Substitutions in a helical minibinder against a pentapeptide repeat protein

The target is a pentapeptide repeat-containing protein from a Poribacteria bacterium.

Target sequence: MEVNGYAIEPGSNLFAANLSSAELSNAPLRSAILRSASLQGATLEGATLCAADMRQAILTDASFEKAHLAGANMSSSFLYRANLTEADLRDVLLGEAELGEAVLRRADLRGADMRDAKLEGAVLTGATLEDARLEGAVYTDGTQFPIGFDPSQAGMVHA

Starting binder, 81 residues: MSEKEIEGYYKFYVRVLQRRIEELQRLAKSEAYKKQVDQLVERFESIESEWKTSKDKEEVLKAMKALVKDMNNLLQKVDKQ

Computed backbone of the complex, before any changes:
Amino acid sequence: MEVNGYAIEPGSNLFAANLSSAELSNAPLRSAILRSASLQGATLEGATLCAADMRQAILTDASFEKAHLAGANMSSSFLYRANLTEADLRDVLLGEAELGEAVLRRADLRGADMRDAKLEGAVLTGATLEDARLEGAVYTDGTQFPIGFDPSQAGMVHA
Amino acid sequence: MSEKEIEGYYKFYVRVLQRRIEELQRLAKSEAYKKQVDQLVERFESIESEWKTSKDKEEVLKAMKALVKDMNNLLQKVDKQ
Repeated sequence: MEVNGYAIEPGSNLFAANLSSAELSNAPLRSAILRSASLQGATLEGATLCAADMRQAILTDASFEKAHLAGANMSSSFLYRANLTEADLRDVLLGEAELGEAVLRRADLRGADMRDAKLEGAVLTGATLEDARLEGAVYTDGTQFPIGFDPSQAGMVHA
Repeated sequence: MSEKEIEGYYKFYVRVLQRRIEELQRLAKSEAYKKQVDQLVERFESIESEWKTSKDKEEVLKAMKALVKDMNNLLQKVDKQ
């Protein structure tokens, strides 16, 4: 599989790749290097991104619906308005990620590291947050949480 | 797009571009690459100035996205050094 001249396969080196609006549904990207890549508006529904390195990637408006992101490193990534509905995000690293207005409806975030993530206006209804780390993460009145979740008890900061 | 949405994207892309500038400044070693980084910084500053007065805010956002692309192209080059 090749998109915009980049090889799309497990372990691909896509550092700083320009993949805005790329069609990457079901793409085989396990352990791919996507650090600093631009994926604005890309479609990654059902993509396999387990253990991918996505630090500082620009993921604005990207769709990760039902994507497989277990153990991916998304630290300091830019996820403004990204769609992560029903994504598998178990043990994902999201420290300092910017998830403003992102949709994580019914996402599996068990064991995720979300310390200092920015979740202003994010939608986490139905998400599974057992063992997730949320200390220092920022929320607003617009942030929607699963039933019974208490952001104050999780160590989150109201902005 | 509403004015509120455009404002949200602008603030977001300012942070994106600032982060990319820091990354480029850290990685660019040659004087030729440092000059290219300086030119991209000048474009960023020009975009910020234009945002304050522009009647077409969406065109400013398009310029920011184009700048991200050019910064990424330079990142790829400096990584190969």

The site spreads across neighbouring target loops, where F15, I58, F78 and Y80 offer nonpolar surface among polar residues such as N18, S36, Q56 and R81. The binder lays helices 1 and 3 against it. All structures and binding changes here come from computational modelling, not measurement.

1. The first variant changes V to K at position 16 and E to M at 23, both on helix 1. Binder V16 rests on target I58 and F78, while E23 pairs with target R35 and hydrogen-bonds to S36. With these substitutions, the predicted hold on the target loosens greatly. No reliable binding arrangement emerges, possibly because lysine brings charge onto a nonpolar patch. The starting design remains the current lead.

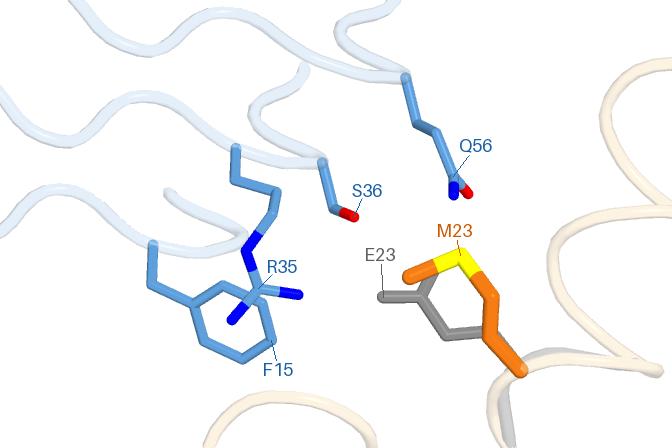
E to M at 23, overlaid on the earlier pose, with the old side chain gray, the new orange, and target F15, R35, S36 and Q56 blue. Each close-up shows one of several predicted models, with close polar atoms joined by dashes; the text follows the consensus of the predictions, so the two can differ.

2. The same two binder residues change, V to A at position 16 and E to Q at 23. Computationally, this variant binds better than the current lead. Alanine still meets target I58 and F78, glutamine gives up the salt bridge but hydrogen-bonds to target S36 and Q56, and binder V68 now reaches target I58. The smaller side chain may let the helices settle closer, though neither substitution is tested alone. Both carry forward.

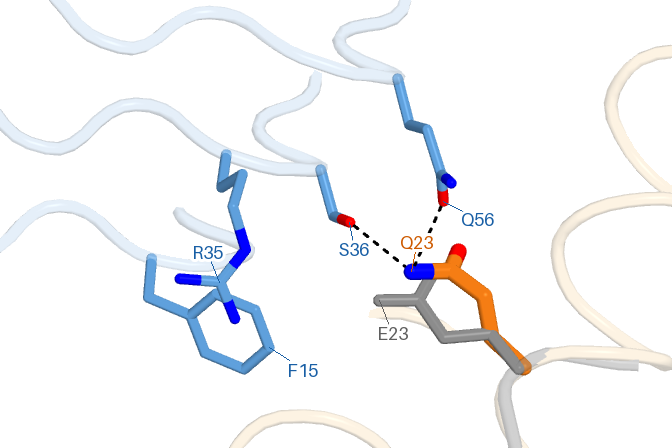
E to Q at 23, beside target R35, S36 and Q56.

3. Next come R to K at position 19 and N to Q at 72. Binder R19 lies against target F78, and N72, on helix 3, hydrogen-bonds to the backbone of target A16 and S36. The variant is expected to lose affinity. Those contacts survive, but binder V68 and K69 lose their packing on target I58 and N18, suggesting that the longer amide nudges helix 3 away.

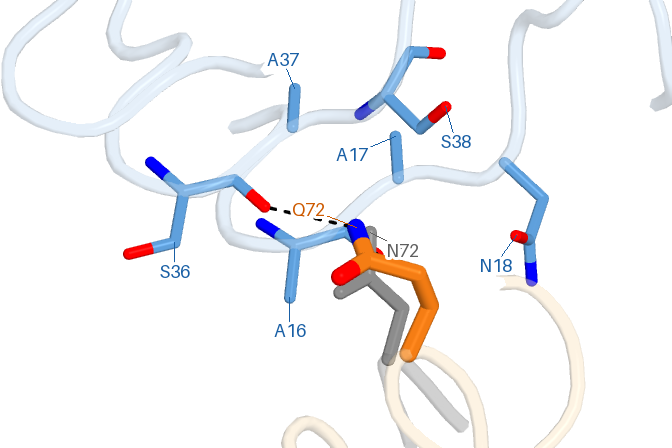
N to Q at 72, among target A16, N18, S36 and S38.

4. This variant changes A to N at position 16, which touches target I58 and F78, and D to Q at 79, which touches target F15. The computed verdict is sharply reduced binding. Both new residues keep the same partners, so the contacts do not explain the drop, although a polar amide may suit the I58 and F78 patch poorly.

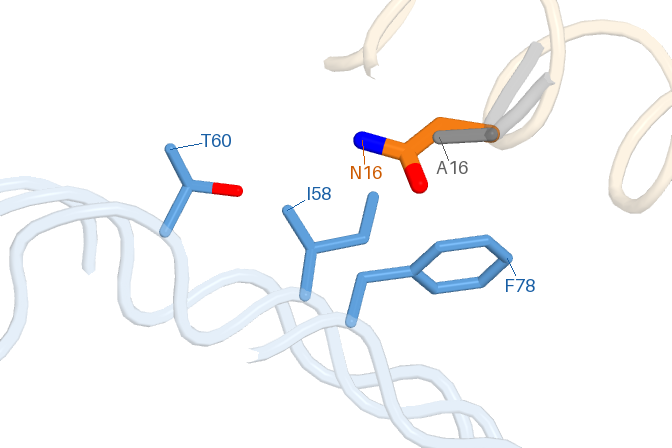
A to N at 16, facing target I58, T60 and F78.

5. Here the substitutions are Y to I at position 13 and R to G at 20. Binder Y13 leans on target Q40, while R20 lies across target I58 and hydrogen-bonds to the backbone of S36 and Q56. The pair yields a much looser binder in the model. Isoleucine only grazes the target, and glycine makes no lasting contact. Losing arginine's bonds is a likely cost, and glycine may also weaken the helix.

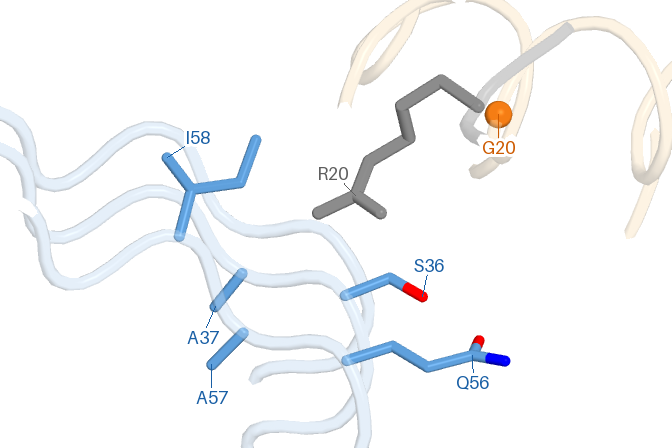
R to G at 20, near target S36, Q56 and I58.

6. R to L at position 20 and N to V at 72 replace side chains that both bond to the backbone of target S36. Predicted affinity is far lower than that of the current lead. Leucine finds no stable partner, and valine sits against target A16 and S38. Neither side chain can hydrogen-bond, which probably leaves target backbone groups unsatisfied.

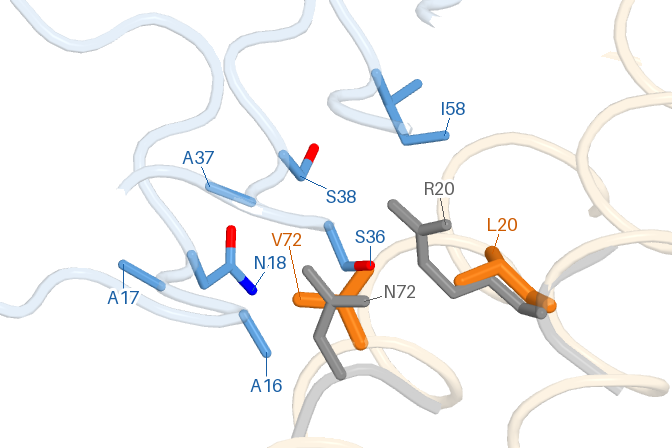
N to V at 72 and R to L at 20, with target A16, S36, S38 and I58.

7. This variant changes N to F at position 73 and Q to E at 76. Binder N73 hydrogen-bonds to target N18, and Q76 to the backbone of target A16. With these substitutions, the modelled grip slackens markedly. Both replacements merely brush the target. Neither side chain can donate a hydrogen bond as the amides do, which plausibly explains the loss.

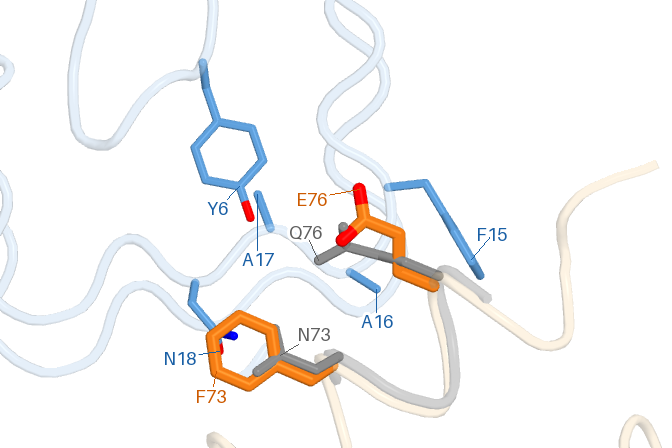
Q to E at 76 and N to F at 73, by target Y6, F15, A16 and N18.

8. F to D at position 12 accompanies R to L at 20. Binder F12 nestles against target T60, F78 and Y80, and R20 bonds to the target backbone. Computationally, the variant compares very unfavorably with the current lead. It cannot be placed with confidence, perhaps because it puts a carboxylate beside aromatic rings while also removing the arginine.

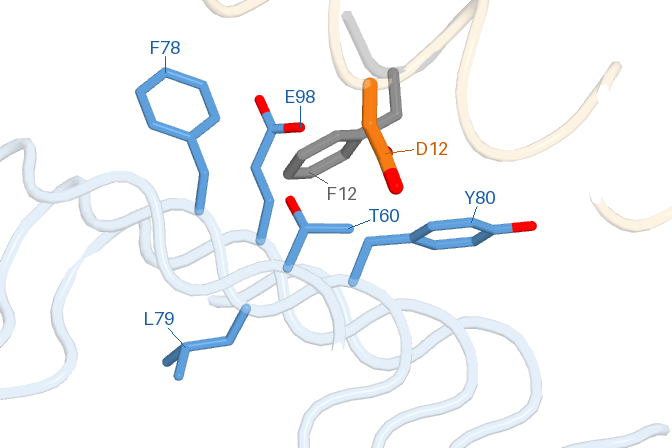
F to D at 12, overlaid on the earlier pose, with target T60, F78 and Y80.

9. Next are E to Y at position 5, which forms a salt bridge with target R81, and L to H at 75, which covers target F15 and A16. The variant is predicted to lose considerable affinity. Tyrosine lies against target R81, histidine keeps leucine's neighbours, and binder Q23 loses its bond to target S36. The missing charge pair or the added polarity at 75 could be responsible.

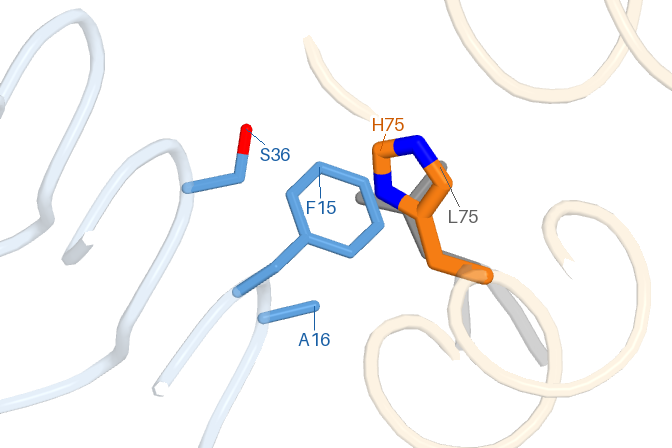
L to H at 75, next to target F15, A16 and S36.

10. A to V at position 16 restores the starting residue over target I58 and F78, alongside L to F at 75, over target F15 and A16. The modelled verdict is greatly reduced binding. Both positions keep their partners, but binder V68 leaves target I58 and binder Q23 releases target S36. Extra bulk at either position may prop the helices away.

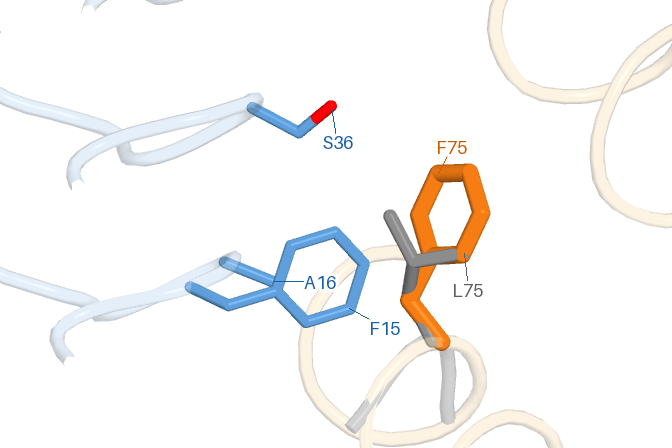
L to F at 75, with target F15, A16 and S36.

11. L to F at position 75 now joins D to Y at 79, where both existing residues touch target F15. This pair yields a far weaker predicted binder. The model settles on no dependable arrangement, so crowding by the new rings is only a guess.

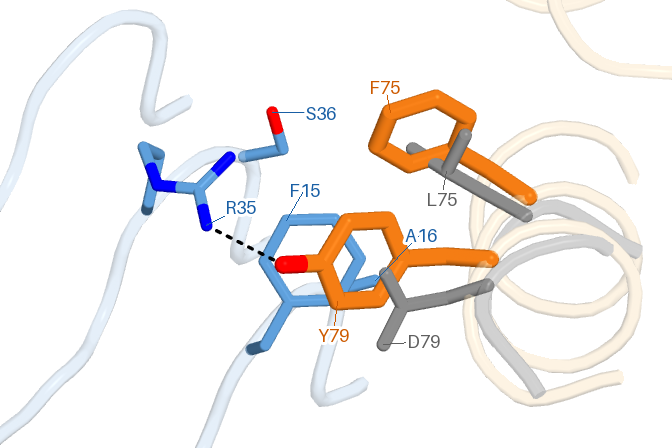
L to F at 75 and D to Y at 79, near target F15, A16, R35 and S36.

12. This variant changes Q to R at position 23, which bonds to target S36 and Q56, and L to Y at 75, over target F15 and A16. Its computed affinity is much lower. Arginine retains only the Q56 bond, tyrosine extends to target S36, and binder Y13 slips off target Q40. Every ring tried at 75 accompanies a large loss, suggesting a poor fit, though none is tested alone.

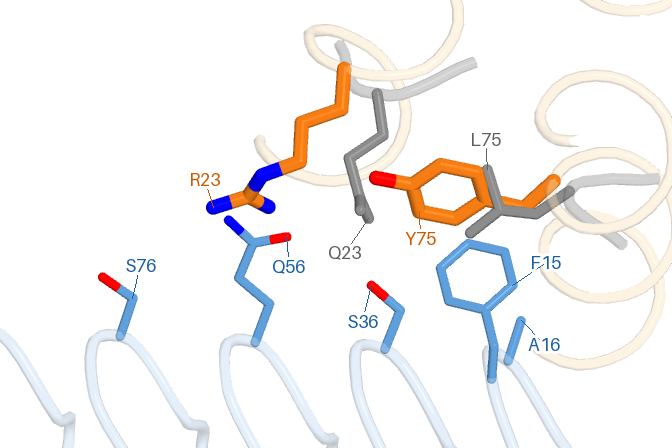
L to Y at 75 and Q to R at 23, with target F15, A16, S36 and Q56.

13. The substitutions are G to M at position 8, which scarcely reaches target Y80, and Y to R at 13, which rests on target Q40. With these, the predicted hold loosens. Methionine settles on target Y80 and arginine stays on Q40, but binder E5 and Y9 lose their polar bonds to target R81. That loss may outweigh the added packing.

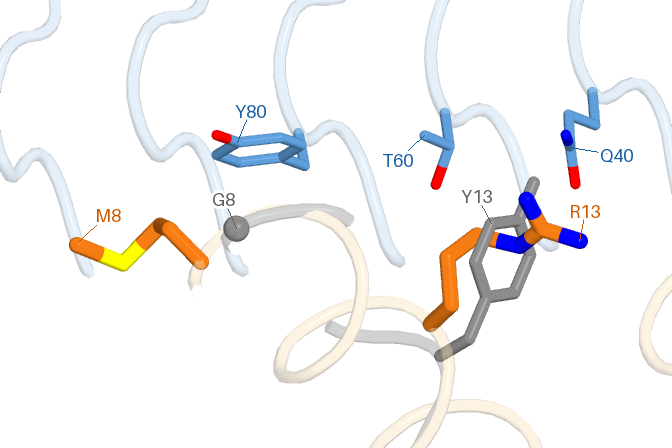
Y to R at 13 and G to M at 8, beside target Q40, T60 and Y80.

14. F to M at position 12 and Y to A at 13 replace neighbouring rings, the first against target T60, F78 and Y80, the second against target Q40. Computationally, the variant binds comparably to the current lead, which is retained. Methionine contacts target Y80 and E98, while alanine has no persistent partner. Neither ring appears indispensable.

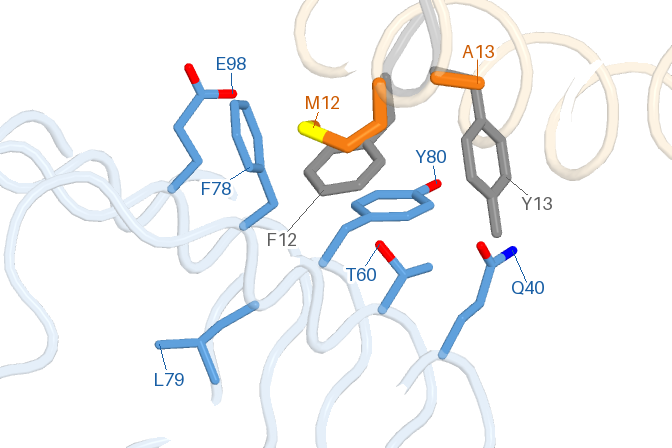
F to M at 12 and Y to A at 13, with target Q40, F78, Y80 and E98.

15. The same rings change again, F to M at position 12 and Y to F at 13. This variant is expected to gain affinity. Methionine lies on target T60 and F78, phenylalanine meets target I58 instead of Q40, and binder N72 adds a bond to target N18. Only position 13 differs from the previous variant, so phenylalanine outperforms alanine in this setting, probably through nonpolar packing. Both substitutions carry forward.

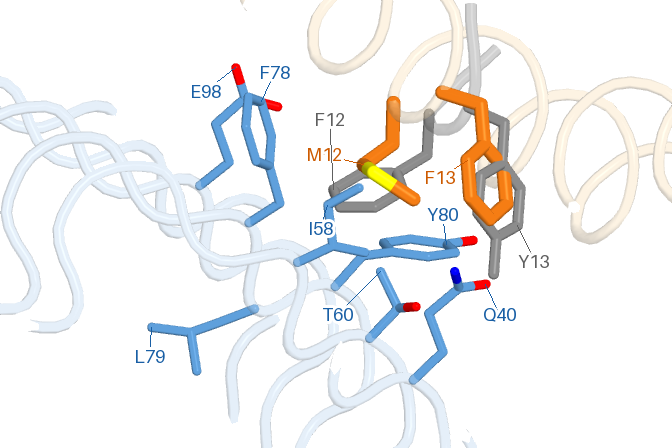
F to M at 12 and Y to F at 13, with target Q40, I58, T60 and F78.

16. N to Q at position 72 and Q to H at 76 alter residues that both bond to the backbone of target A16. The predicted verdict is strongly reduced binding. Glutamine keeps the backbone bonds but loses that to target N18, and histidine bonds to the backbone of target F15 instead. Binder V68 and K69 lose their packing, as in variant 3, again suggesting that glutamine is too long at 72.

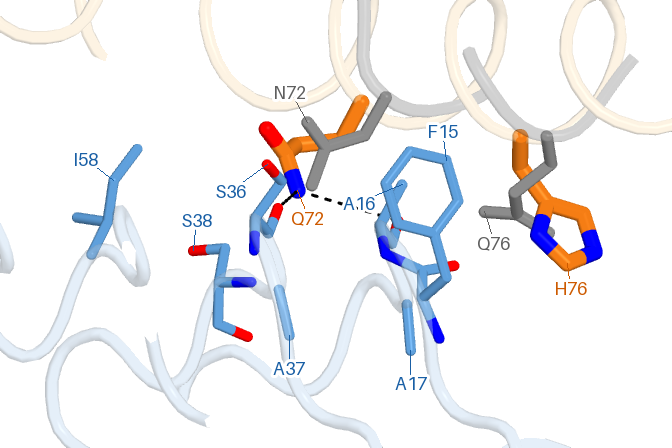
N to Q at 72 and Q to H at 76, among target F15, A16, S36 and S38.

The best design overall is variant 15, which carries A16, Q23, M12 and F13. It has a confidently modelled interface and is predicted to bind better than the start.

Final sequence: MSEKEIEGYYKMFVRALQRRIEQLQRLAKSEAYKKQVDQLVERFESIESEWKTSKDKEEVLKAMKALVKDMNNLLQKVDKQ

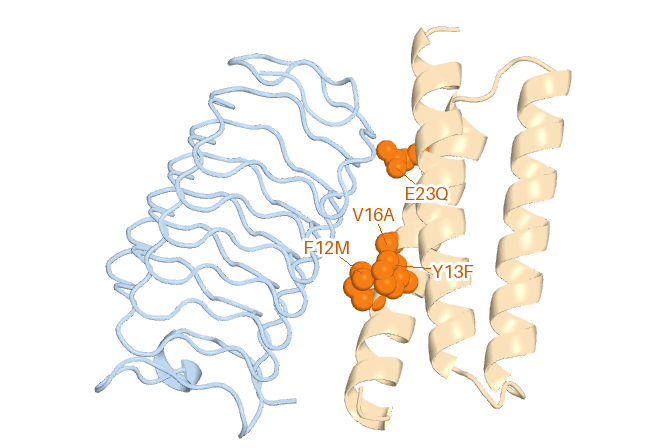
The final complex, with the target pale blue, the binder pale orange, and side chains that differ from the start as orange spheres.

The predictions favor a binder that covers target I58 and F78 with well-fitted nonpolar side chains: methionine or phenylalanine at 12, phenylalanine at 13 and a small alanine at 16. They also favor hydrogen-bond donors that reach the target backbone, namely binder R20, N72 and Q76, supported by amides at 23 and 73. At the edges, they favor keeping binder E5 and Y9 on target R81, and binder L75 on target F15. Because substitutions come in pairs, individual blame is uncertain, but the predictions argue against charged or polar residues at 16, an acid at 12 or 76, removing arginine at 20, lengthening or removing the amide at 72, and rings at 75.